A binder for this site on bursicon beta from scallops (Pectinidae) faces a mixed chemical surface. The site is built mostly of strands, where nonpolar valine and isoleucine side chains lie among asparagines, glutamates and arginines. Covering the nonpolar groups is favorable, but polar neighbors that lose their water need new partners.

The target sequence is: MTFSVIATLMLCMFLRGGESLVDNCETKQIEMNIVRTLPVSYGGRSRNAVCVANVLVNECDGTCVSRVTPSVSQFPGFDKICKCCSESRLITREITLTECRDGNQVLENVHLTTSYSEPAGCACQSCQN

The starting binder, a nanobody (VHH), is: QVQLQESGGGLVQAGGSLRLSCAASGRTFSIKNMGWFRQAPGKEREFVATVRWSGGRTVYADFVKGRFTLSRDNAKNMVYLQMNSLKPEDTAVYYCGALRTSRFLVFSDQYNYWGQGTQVTVSS

Co-folded model of the target and the binder:
């Protein structure tokens, strides 16, 4: 502990060229496959289909300032600030799944909709446990 | 050519865990995605999970519901499927598959390479 803490503090001091550390938490779009298994009626029979869509979705991506400081009032103890880049607001989107199969059999003219939630805004905030 | 070898299957009681491994050998630089399918007796191969080799993004089938975790070790050309909270309906032969494309594909006839399979049996 003592050696590791001293080495860590020395490294941080030498790297203080970027001490104006700020939160860098952004909403970014990524490509995501939405895969659903849904019951469908096909040819007069109820079947389970695997349906897919490839969509661009929002994610929260980036870094947040975190720090651990020895406690001035409690020994041994630490004052901690730990933030996570996470959704500050959610939005629900509805999409159409366009390729449905039962096993490898393509089920023609099966068009199902599904919904999912994605971030509509991102912020550095307390990490949820 | 690419060769895939699964391991880690076996018999486990319901609620238990298993970790499957798949080792890739041969011309592995051509692999862009690897994943897992499973096949119960009398059924077709069913998508379980896949991971893009670059970046490590994953896609899971709905039935997984957070019970399985797919991970990779690029240095060893390995993918792993950690299976927790196993149910009798998870009983199947599990197959490792690989793709030459970075697209996420979830149907078995789209995969370029297959392993021989490993049996997972979950008893009640």
């Amino acid at each position: 502990m003592t050696f590791s803490v001293i080495a860590t503090l020395m490294l941080c001091m030498f790297l203080r060229g970027g001490e104006s550390l700020v939160d860098n938490c952004e909403t970014k779009q990524i490509e995501m496959n939405i895969v659903r298994t849904l019951p469908v009626s096909y040819g007069g029979r109820s079947r389970n289909a695997v349906c897919v869509a490839n969509v661009l979705v929002n994610e929260c991506d980036g870094t947040c300032v975190s720090r651990v400081t020895p406690s001035v009032s409690q020994f041994p103890g630490f004052d901690k600030i730990c933030k996570c880049c996470s959704e500050s607001r959610l939005i629900t989107r509805e999409i159409t799944l366009t390729e449905c199969r039962d096993g490898n059999q393509v089920l023609e003219n099966v068009h199902l909709t599904t919904s999912y939630s994605e971030p509509a805004g991102c912020a550095c905030q307390s990490c949820q446990n | 050519q690419v060769q895939l070898q699964e391991s880690g299957g076996g018999l486990v009681q319901a609620g238990g865990s298993l970790r499957l491994s798949c080792a890739a050998s041969g011309r592995t630089f051509s692999i862009k995605n690897m994943g897992w399918f499973r096949q119960a007796p009398g059924k077709e191969r069913e998508f379980v999970a896949t991971v893009r080799w670059s970046g490590g993004r994953t896609v899971y089938a709905d039935f997984v519901k957070g019970r399985f975790t797919l991970s990779r070790d690029n240095a060893k050309n390995m993918v792993y499927l950690q299976m927790n909270s196993l149910k009798p309906e998870d009983t199947a032969v599990y197959y490792c598959g690989a793709l030459r494309t970075s697209r996420f594909l979830v149907f078995s006839d789209q995969y370029n390479y297959w392993g021989q399979g490993t049996q997972v049996t979950v008893s009640s």

All structures and binding outcomes here are computed predictions, with no affinity measurements behind them. Residues are numbered sequentially along each chain, not by an antibody convention.

In the starting model, the binder's CDR3 loop sets Phe107 against target Val50, Val52, Glu99 and Arg101, and pairs Asp109 with that arginine. From CDR2, Arg57 pairs with target Glu59, and Val59 meets target Val35. The framework contributes Asp62, at target Arg36 and Thr37, and Glu44, at target Asn104. Each mutant is compared with the reference, the best design up to that point.

## Mutant 1: Leu105Val

Carrying Leu105Val, the modelled complex appears less stable than the reference. Binder Leu105, in CDR3, has no steady target contact, and the mutant cannot be placed reliably. Valine branches closer to the backbone and might alter the loop's shape, but the contacts do not explain the loss.

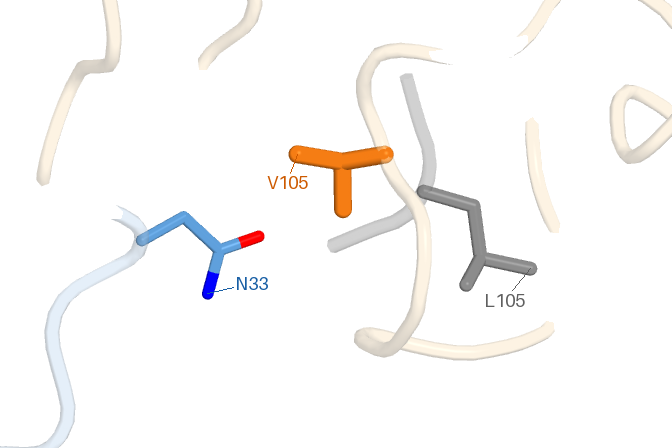
Leu105Val beside target Asn33, with the old side chain gray, the new one orange and target residues blue. These views use one predicted model apiece and draw its polar contacts as dashes; the text follows the consensus of the predictions, so the two can differ.

## Mutant 2: Arg57Phe/Asp109His

With Arg57Phe/Asp109His, predicted binding worsens greatly. In the reference, Arg57 rests on target Ile30 and forms a salt bridge with Glu59, while binder Asp109 pairs with target Arg101 and touches Asn104. The mutant has no dependable binding geometry. Losing both charge pairs is a plausible cause, although their effects cannot be separated.

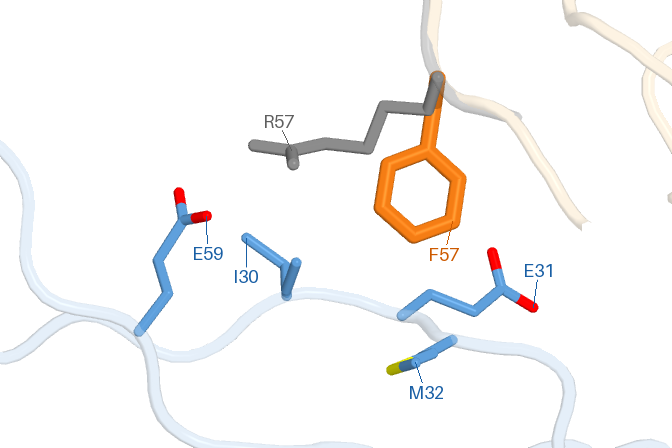
Arg57Phe overlaid on the reference pose, with target Ile30, Glu31, Met32 and Glu59.

## Mutant 3: Ser108Glu

According to the prediction, Ser108Glu binds the target worse than the reference. The CDR3 serine hydrogen-bonds to target Asn104, whereas the mutant's contacts are uncertain. A carboxylate may suit this spot poorly because it is costly to desolvate and cannot donate a hydrogen bond.

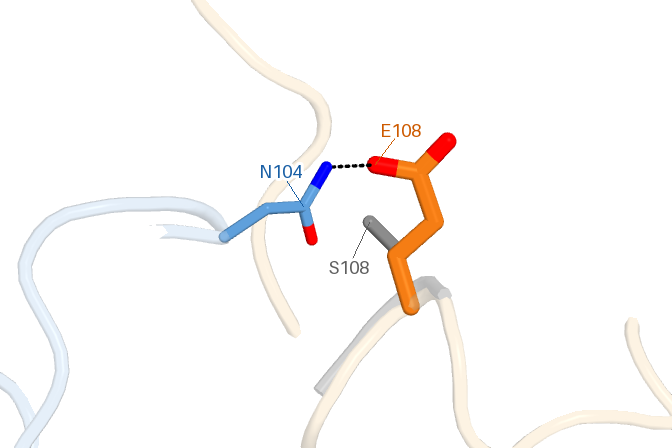
Ser108Glu beside target Asn104.

## Mutant 4: Arg57Lys/Phe107Ser

Judged against the reference, Arg57Lys/Phe107Ser confers greatly diminished predicted binding. No reliable pose emerges. Lysine keeps the charge that pairs with target Glu59 but changes its geometry, and serine cannot cover target Val50 and Val52 as the phenyl ring does. Either replacement could be responsible.

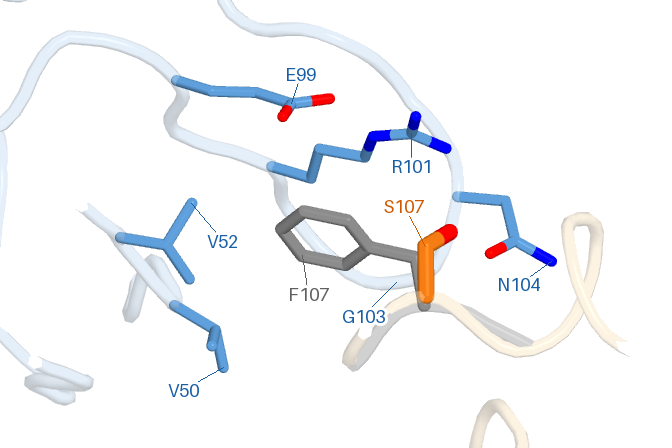
Phe107Ser overlaid on the reference pose, with target Val50, Val52, Glu99 and Arg101.

## Mutant 5: Val59Phe/Asp109Thr

Val59Phe/Asp109Thr is expected to bind far more loosely than the reference. Phenylalanine may crowd target Val35, where the smaller valine fits, and neutral threonine cannot keep the salt bridge to target Arg101. Both are inferences, since the mutant's placement is unresolved.

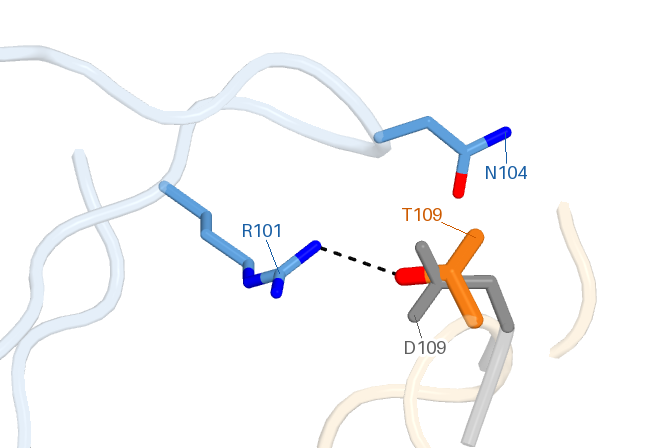
Asp109Thr beside target Arg101 and Asn104.

## Mutant 6: Phe104His/Phe107Met

Carrying Phe104His/Phe107Met, the computed complex appears far less stable than the reference. Binder Phe104 lies against target Asn33 and hydrogen-bonds to it through the backbone, while binder Phe107 covers the valine patch. A more polar histidine and a flexible methionine may replace these rings poorly, though the new contacts cannot be assigned.

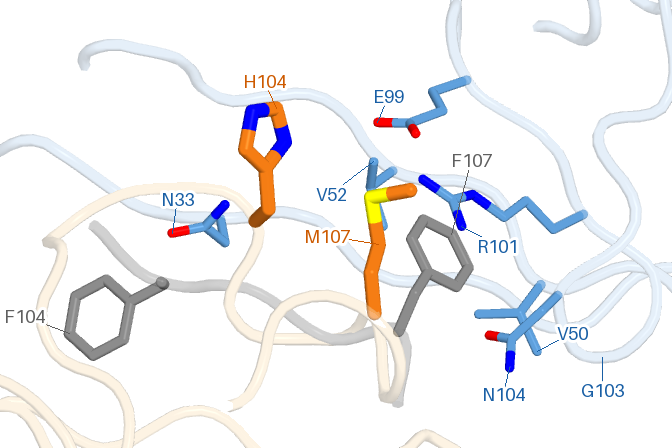
Phe104His/Phe107Met overlaid on the reference pose, with target Asn33, Val50, Val52, Glu99 and Arg101.

## Mutant 7: Ser108Lys/Asp109Tyr

With Ser108Lys/Asp109Tyr, modelled binding worsens sharply. The pair removes the hydroxyl that meets target Asn104 and the carboxylate that pairs with target Arg101, and no trustworthy pose remains. The added positive charge might also repel that arginine.

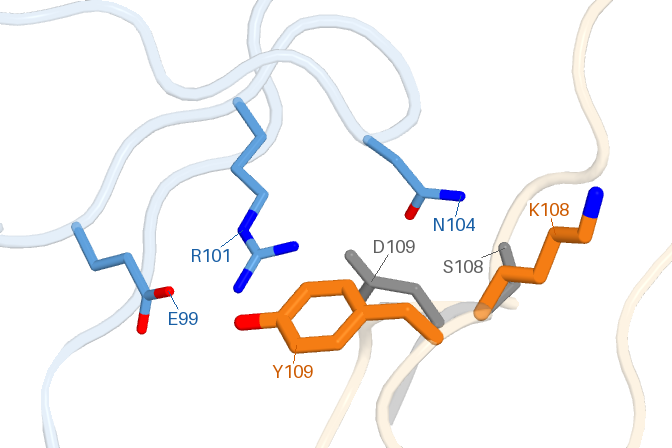
Ser108Lys/Asp109Tyr overlaid on the reference pose, with target Glu99, Arg101 and Asn104.

## Mutant 8: Ser102Phe

The prediction has Ser102Phe binding worse than the reference. This CDR3 serine makes no persistent target contact and the mutant's pose is uncertain, so contacts offer no explanation. The loop may accommodate a bulky ring poorly.

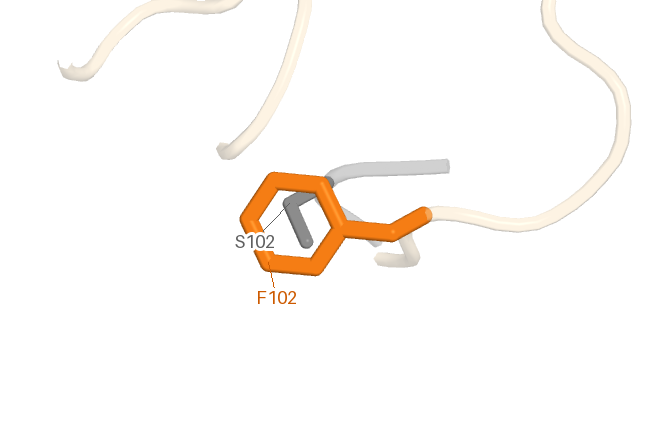
Ser102Phe overlaid on the reference pose, with no target residue near enough to draw.

## Mutant 9: Val106Gly

Judged against the reference, still the starting design, Val106Gly confers improved predicted binding. Both residues at this CDR3 position only graze target Val35, Val50 and Val52. Elsewhere, framework Phe47 gains contact with target Val35. Binder Phe104 loses its backbone hydrogen bond to target Asn33, and target Asn104 loses its hydrogen bond with binder Ser108 and its packing with binder Asp109. Glycine's small size and backbone freedom may let the interface settle differently. This mutant becomes the reference.

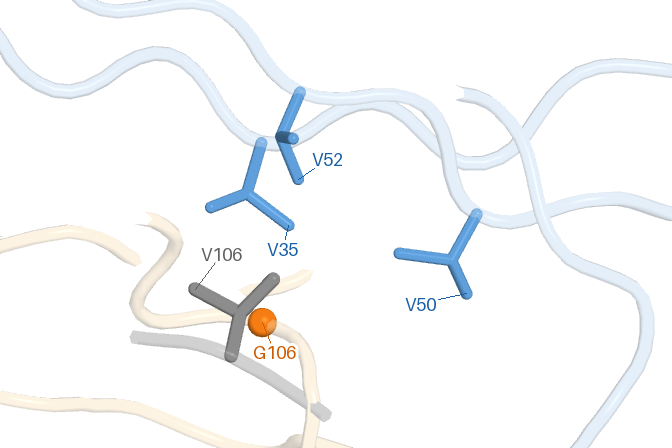
Val106Gly beside target Val35, Val50 and Val52.

## Mutant 10: Gly106Ile/Phe107Ile

Gly106Ile/Phe107Ile is predicted to bind much more loosely than the reference. It restores a branched side chain near the target valines and removes the flat ring lying on target Val50, Val52, Glu99 and Arg101. No clear pose results, which suggests that nonpolar character alone is insufficient in this part of the loop.

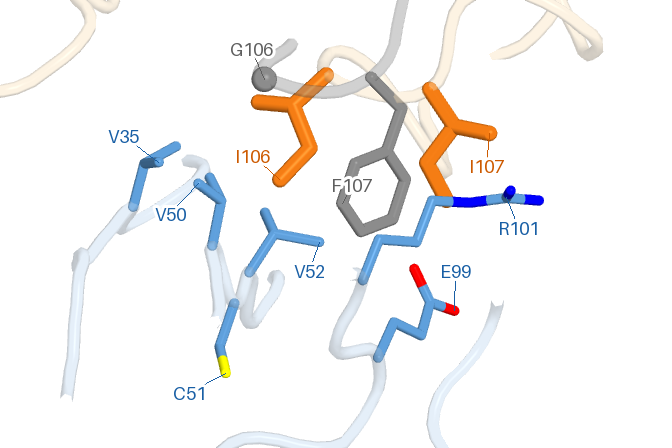
Gly106Ile/Phe107Ile beside target Val35, Val50, Val52, Glu99 and Arg101.

## Mutant 11: Val59Ser/Asp109Met

Carrying Val59Ser/Asp109Met, the modelled complex appears much less stable than the reference. Binder Val59 now rests on target Asn33 and Val35, and serine offers them less nonpolar surface. Methionine cannot replace the charge facing target Arg101. Both losses may matter, but the mutant's geometry is undetermined.

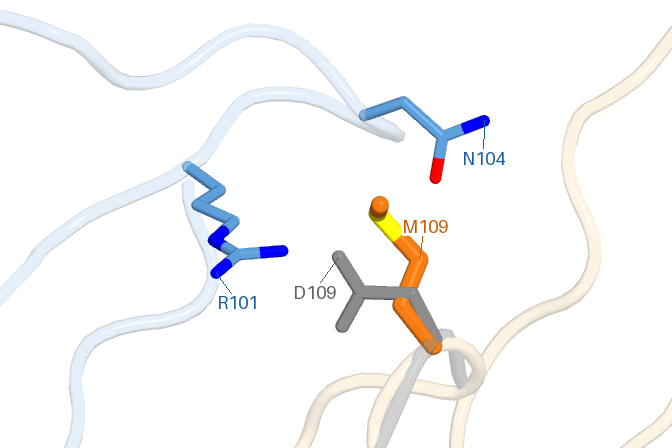
Asp109Met overlaid on the reference pose, with target Arg101 and Asn104.

## Mutant 12: Thr101Ser/Leu105Val

With Thr101Ser/Leu105Val, predicted binding improves. CDR3 position 101 has no steady target contact before or after, and Val105 touches target Asn33 as the leucine does in the current reference. Binder Arg103 gains packing against target Asn54. Binder Asp62 settles onto target Thr37, hydrogen-bonding through its own backbone instead of to the threonine's, while binder Glu44 loses contact with target Gly103.

Leu105Val alone is unfavorable in the starting design, so its effect may depend on Gly106 or Ser101, or the serine may outweigh it. Both replacements are carried forward.

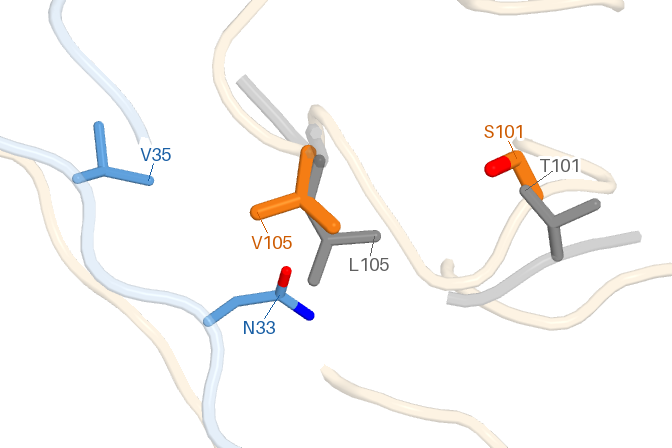
Thr101Ser/Leu105Val with target Asn33 and Val35.

## Mutant 13: Ser102Gly/Ser108Tyr

According to the prediction, Ser102Gly/Ser108Tyr binds better than the reference. Where Ser108 only brushes target Asn104, tyrosine lies against target Gly103 and Asn104 and hydrogen-bonds to the latter. Gly102 gives up the backbone hydrogen bond that Ser102 now makes to target Asn33.

Elsewhere, binder Glu44 regains target Gly103, and binder Asp62 regains its bond to the backbone of target Thr37. Binder Arg103 trades packing on target Asn54 for a backbone hydrogen bond, and binder Phe104 loses contact with target Glu99. The gain could reflect tyrosine's reach, glycine's flexibility or both. This mutant becomes the reference.

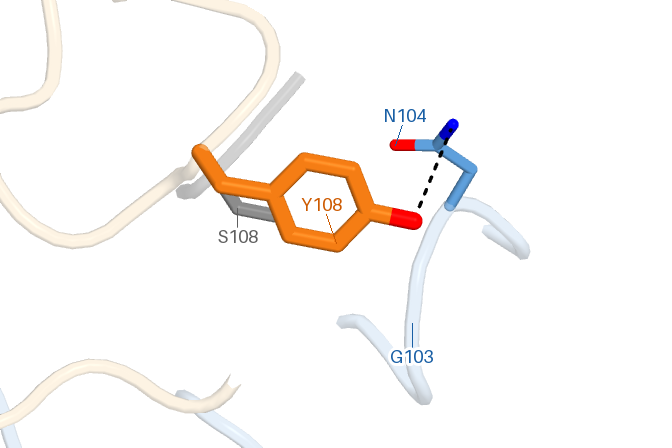
Ser108Tyr beside target Gly103 and Asn104.

## Mutant 14: Phe104Val/Phe107Arg

Relative to the reference, Phe104Val/Phe107Arg confers greatly diminished computed binding. Binder Phe104 now covers target Val52, Asn54 and Thr98, adjoining the patch beneath binder Phe107. The mutant has no credible pose. Valine probably covers less surface, and arginine would bring positive charge near the target's valines and Arg101.

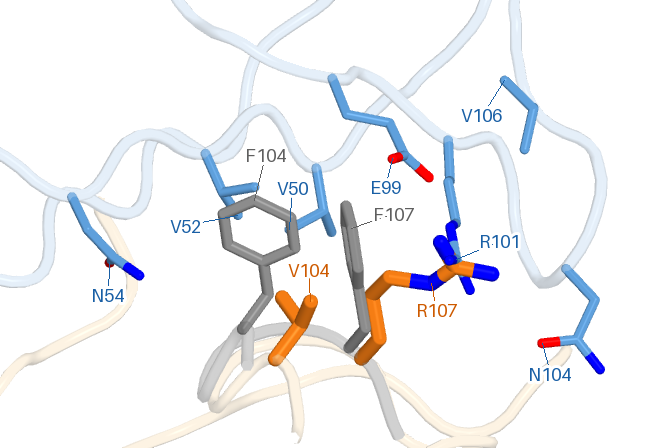
Phe104Val/Phe107Arg overlaid on the reference pose, with target Val50, Val52, Asn54, Glu99 and Arg101.

## Mutant 15: Arg103Lys/Tyr108Ser

Arg103Lys/Tyr108Ser is expected to bind about on par with the reference. Lysine keeps the hydrogen bond to target Asn54, which uses the binder's backbone, while serine gives up tyrosine's contacts and scarcely reaches target Asn104. Unless lysine compensates, those contacts add little, hinting that Gly102 contributes to the earlier gain. The reference is unchanged.

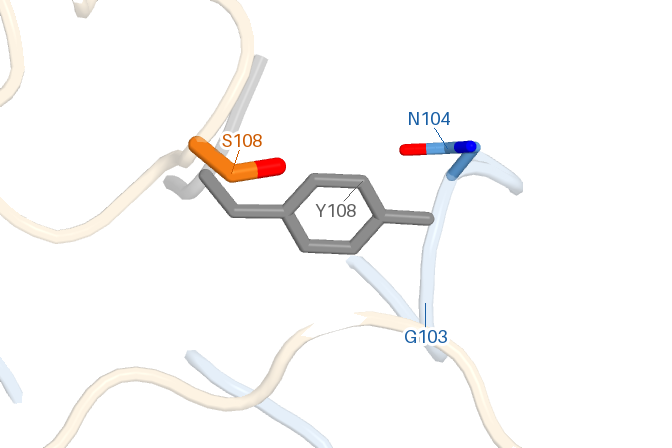
Tyr108Ser beside target Gly103 and Asn104.

## Mutant 16: Arg57Lys/Val105Arg

Carrying Arg57Lys/Val105Arg, the predicted complex appears far less stable than the reference. Lysine may not reproduce arginine's fit against target Ile30 and Glu59, and a long cation replaces the compact valine on target Asn33. The mutant cannot be positioned with confidence, and neither replacement can be singled out.

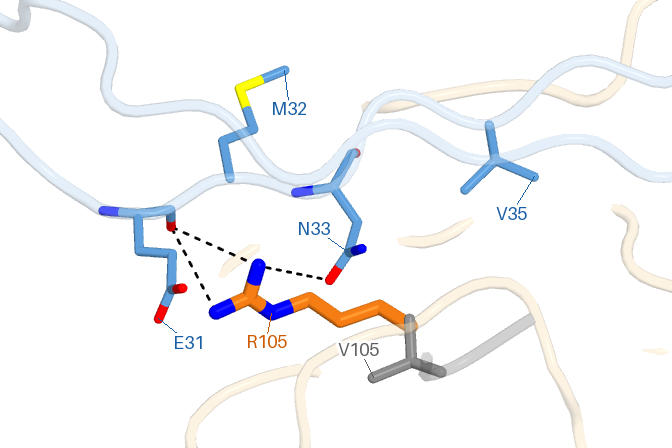
Val105Arg beside target Glu31, Met32, Asn33 and Val35.

## What the target asks of a binder

The best design is mutant 13, which differs from the start by Thr101Ser/Ser102Gly/Leu105Val/Val106Gly/Ser108Tyr. It is predicted to bind far better than the starting nanobody, and its interface is modelled with confidence.

Its sequence is: QVQLQESGGGLVQAGGSLRLSCAASGRTFSIKNMGWFRQAPGKEREFVATVRWSGGRTVYADFVKGRFTLSRDNAKNMVYLQMNSLKPEDTAVYYCGALRSGRFVGFYDQYNYWGQGTQVTVSS

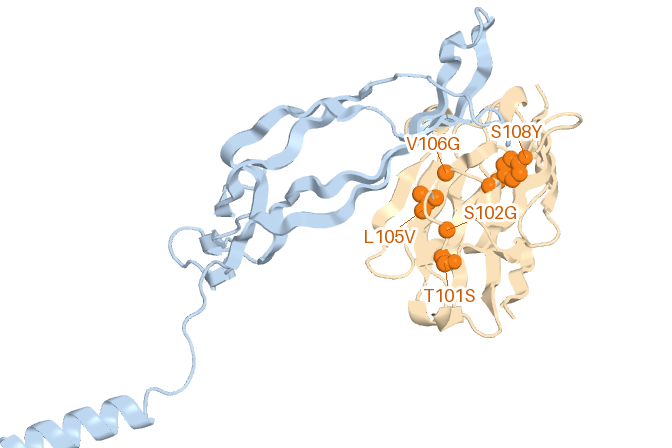
The final complex, with the target pale blue, the binder pale orange and side chains that differ from the start as orange spheres.

The predictions favor nonpolar contacts flanked by matched charges. Aromatic rings at binder positions 104 and 107 cover the surface around target Val50 and Val52, while binder Phe47 and the compact Val59 meet target Val35. Binder Arg52, Arg57, Asp62 and Asp109 pair with target Glu31, Glu59, Arg36 and Arg101, respectively. Hydrogen bonds from binder Glu44, Asp62 and Arg103 complete the interface.

Around these anchors, the predictions favor small CDR3 residues: glycine at 106 and, in combination, serine at 101, glycine at 102 and valine at 105. Position 108 accepts tyrosine or serine, both neutral and hydroxyl-bearing, and position 103 appears to accept arginine or lysine.

They disfavor bulk at 102 and glutamate at 108, and positive charge at 105 or 108 is suspect. Every mutant that replaces binder Arg57, Val59, Phe104, Phe107 or Asp109 is predicted to bind far worse. Those replacements all come in pairs, so their individual costs are unknown, but the safest reading is to keep these residues and vary the loop around them.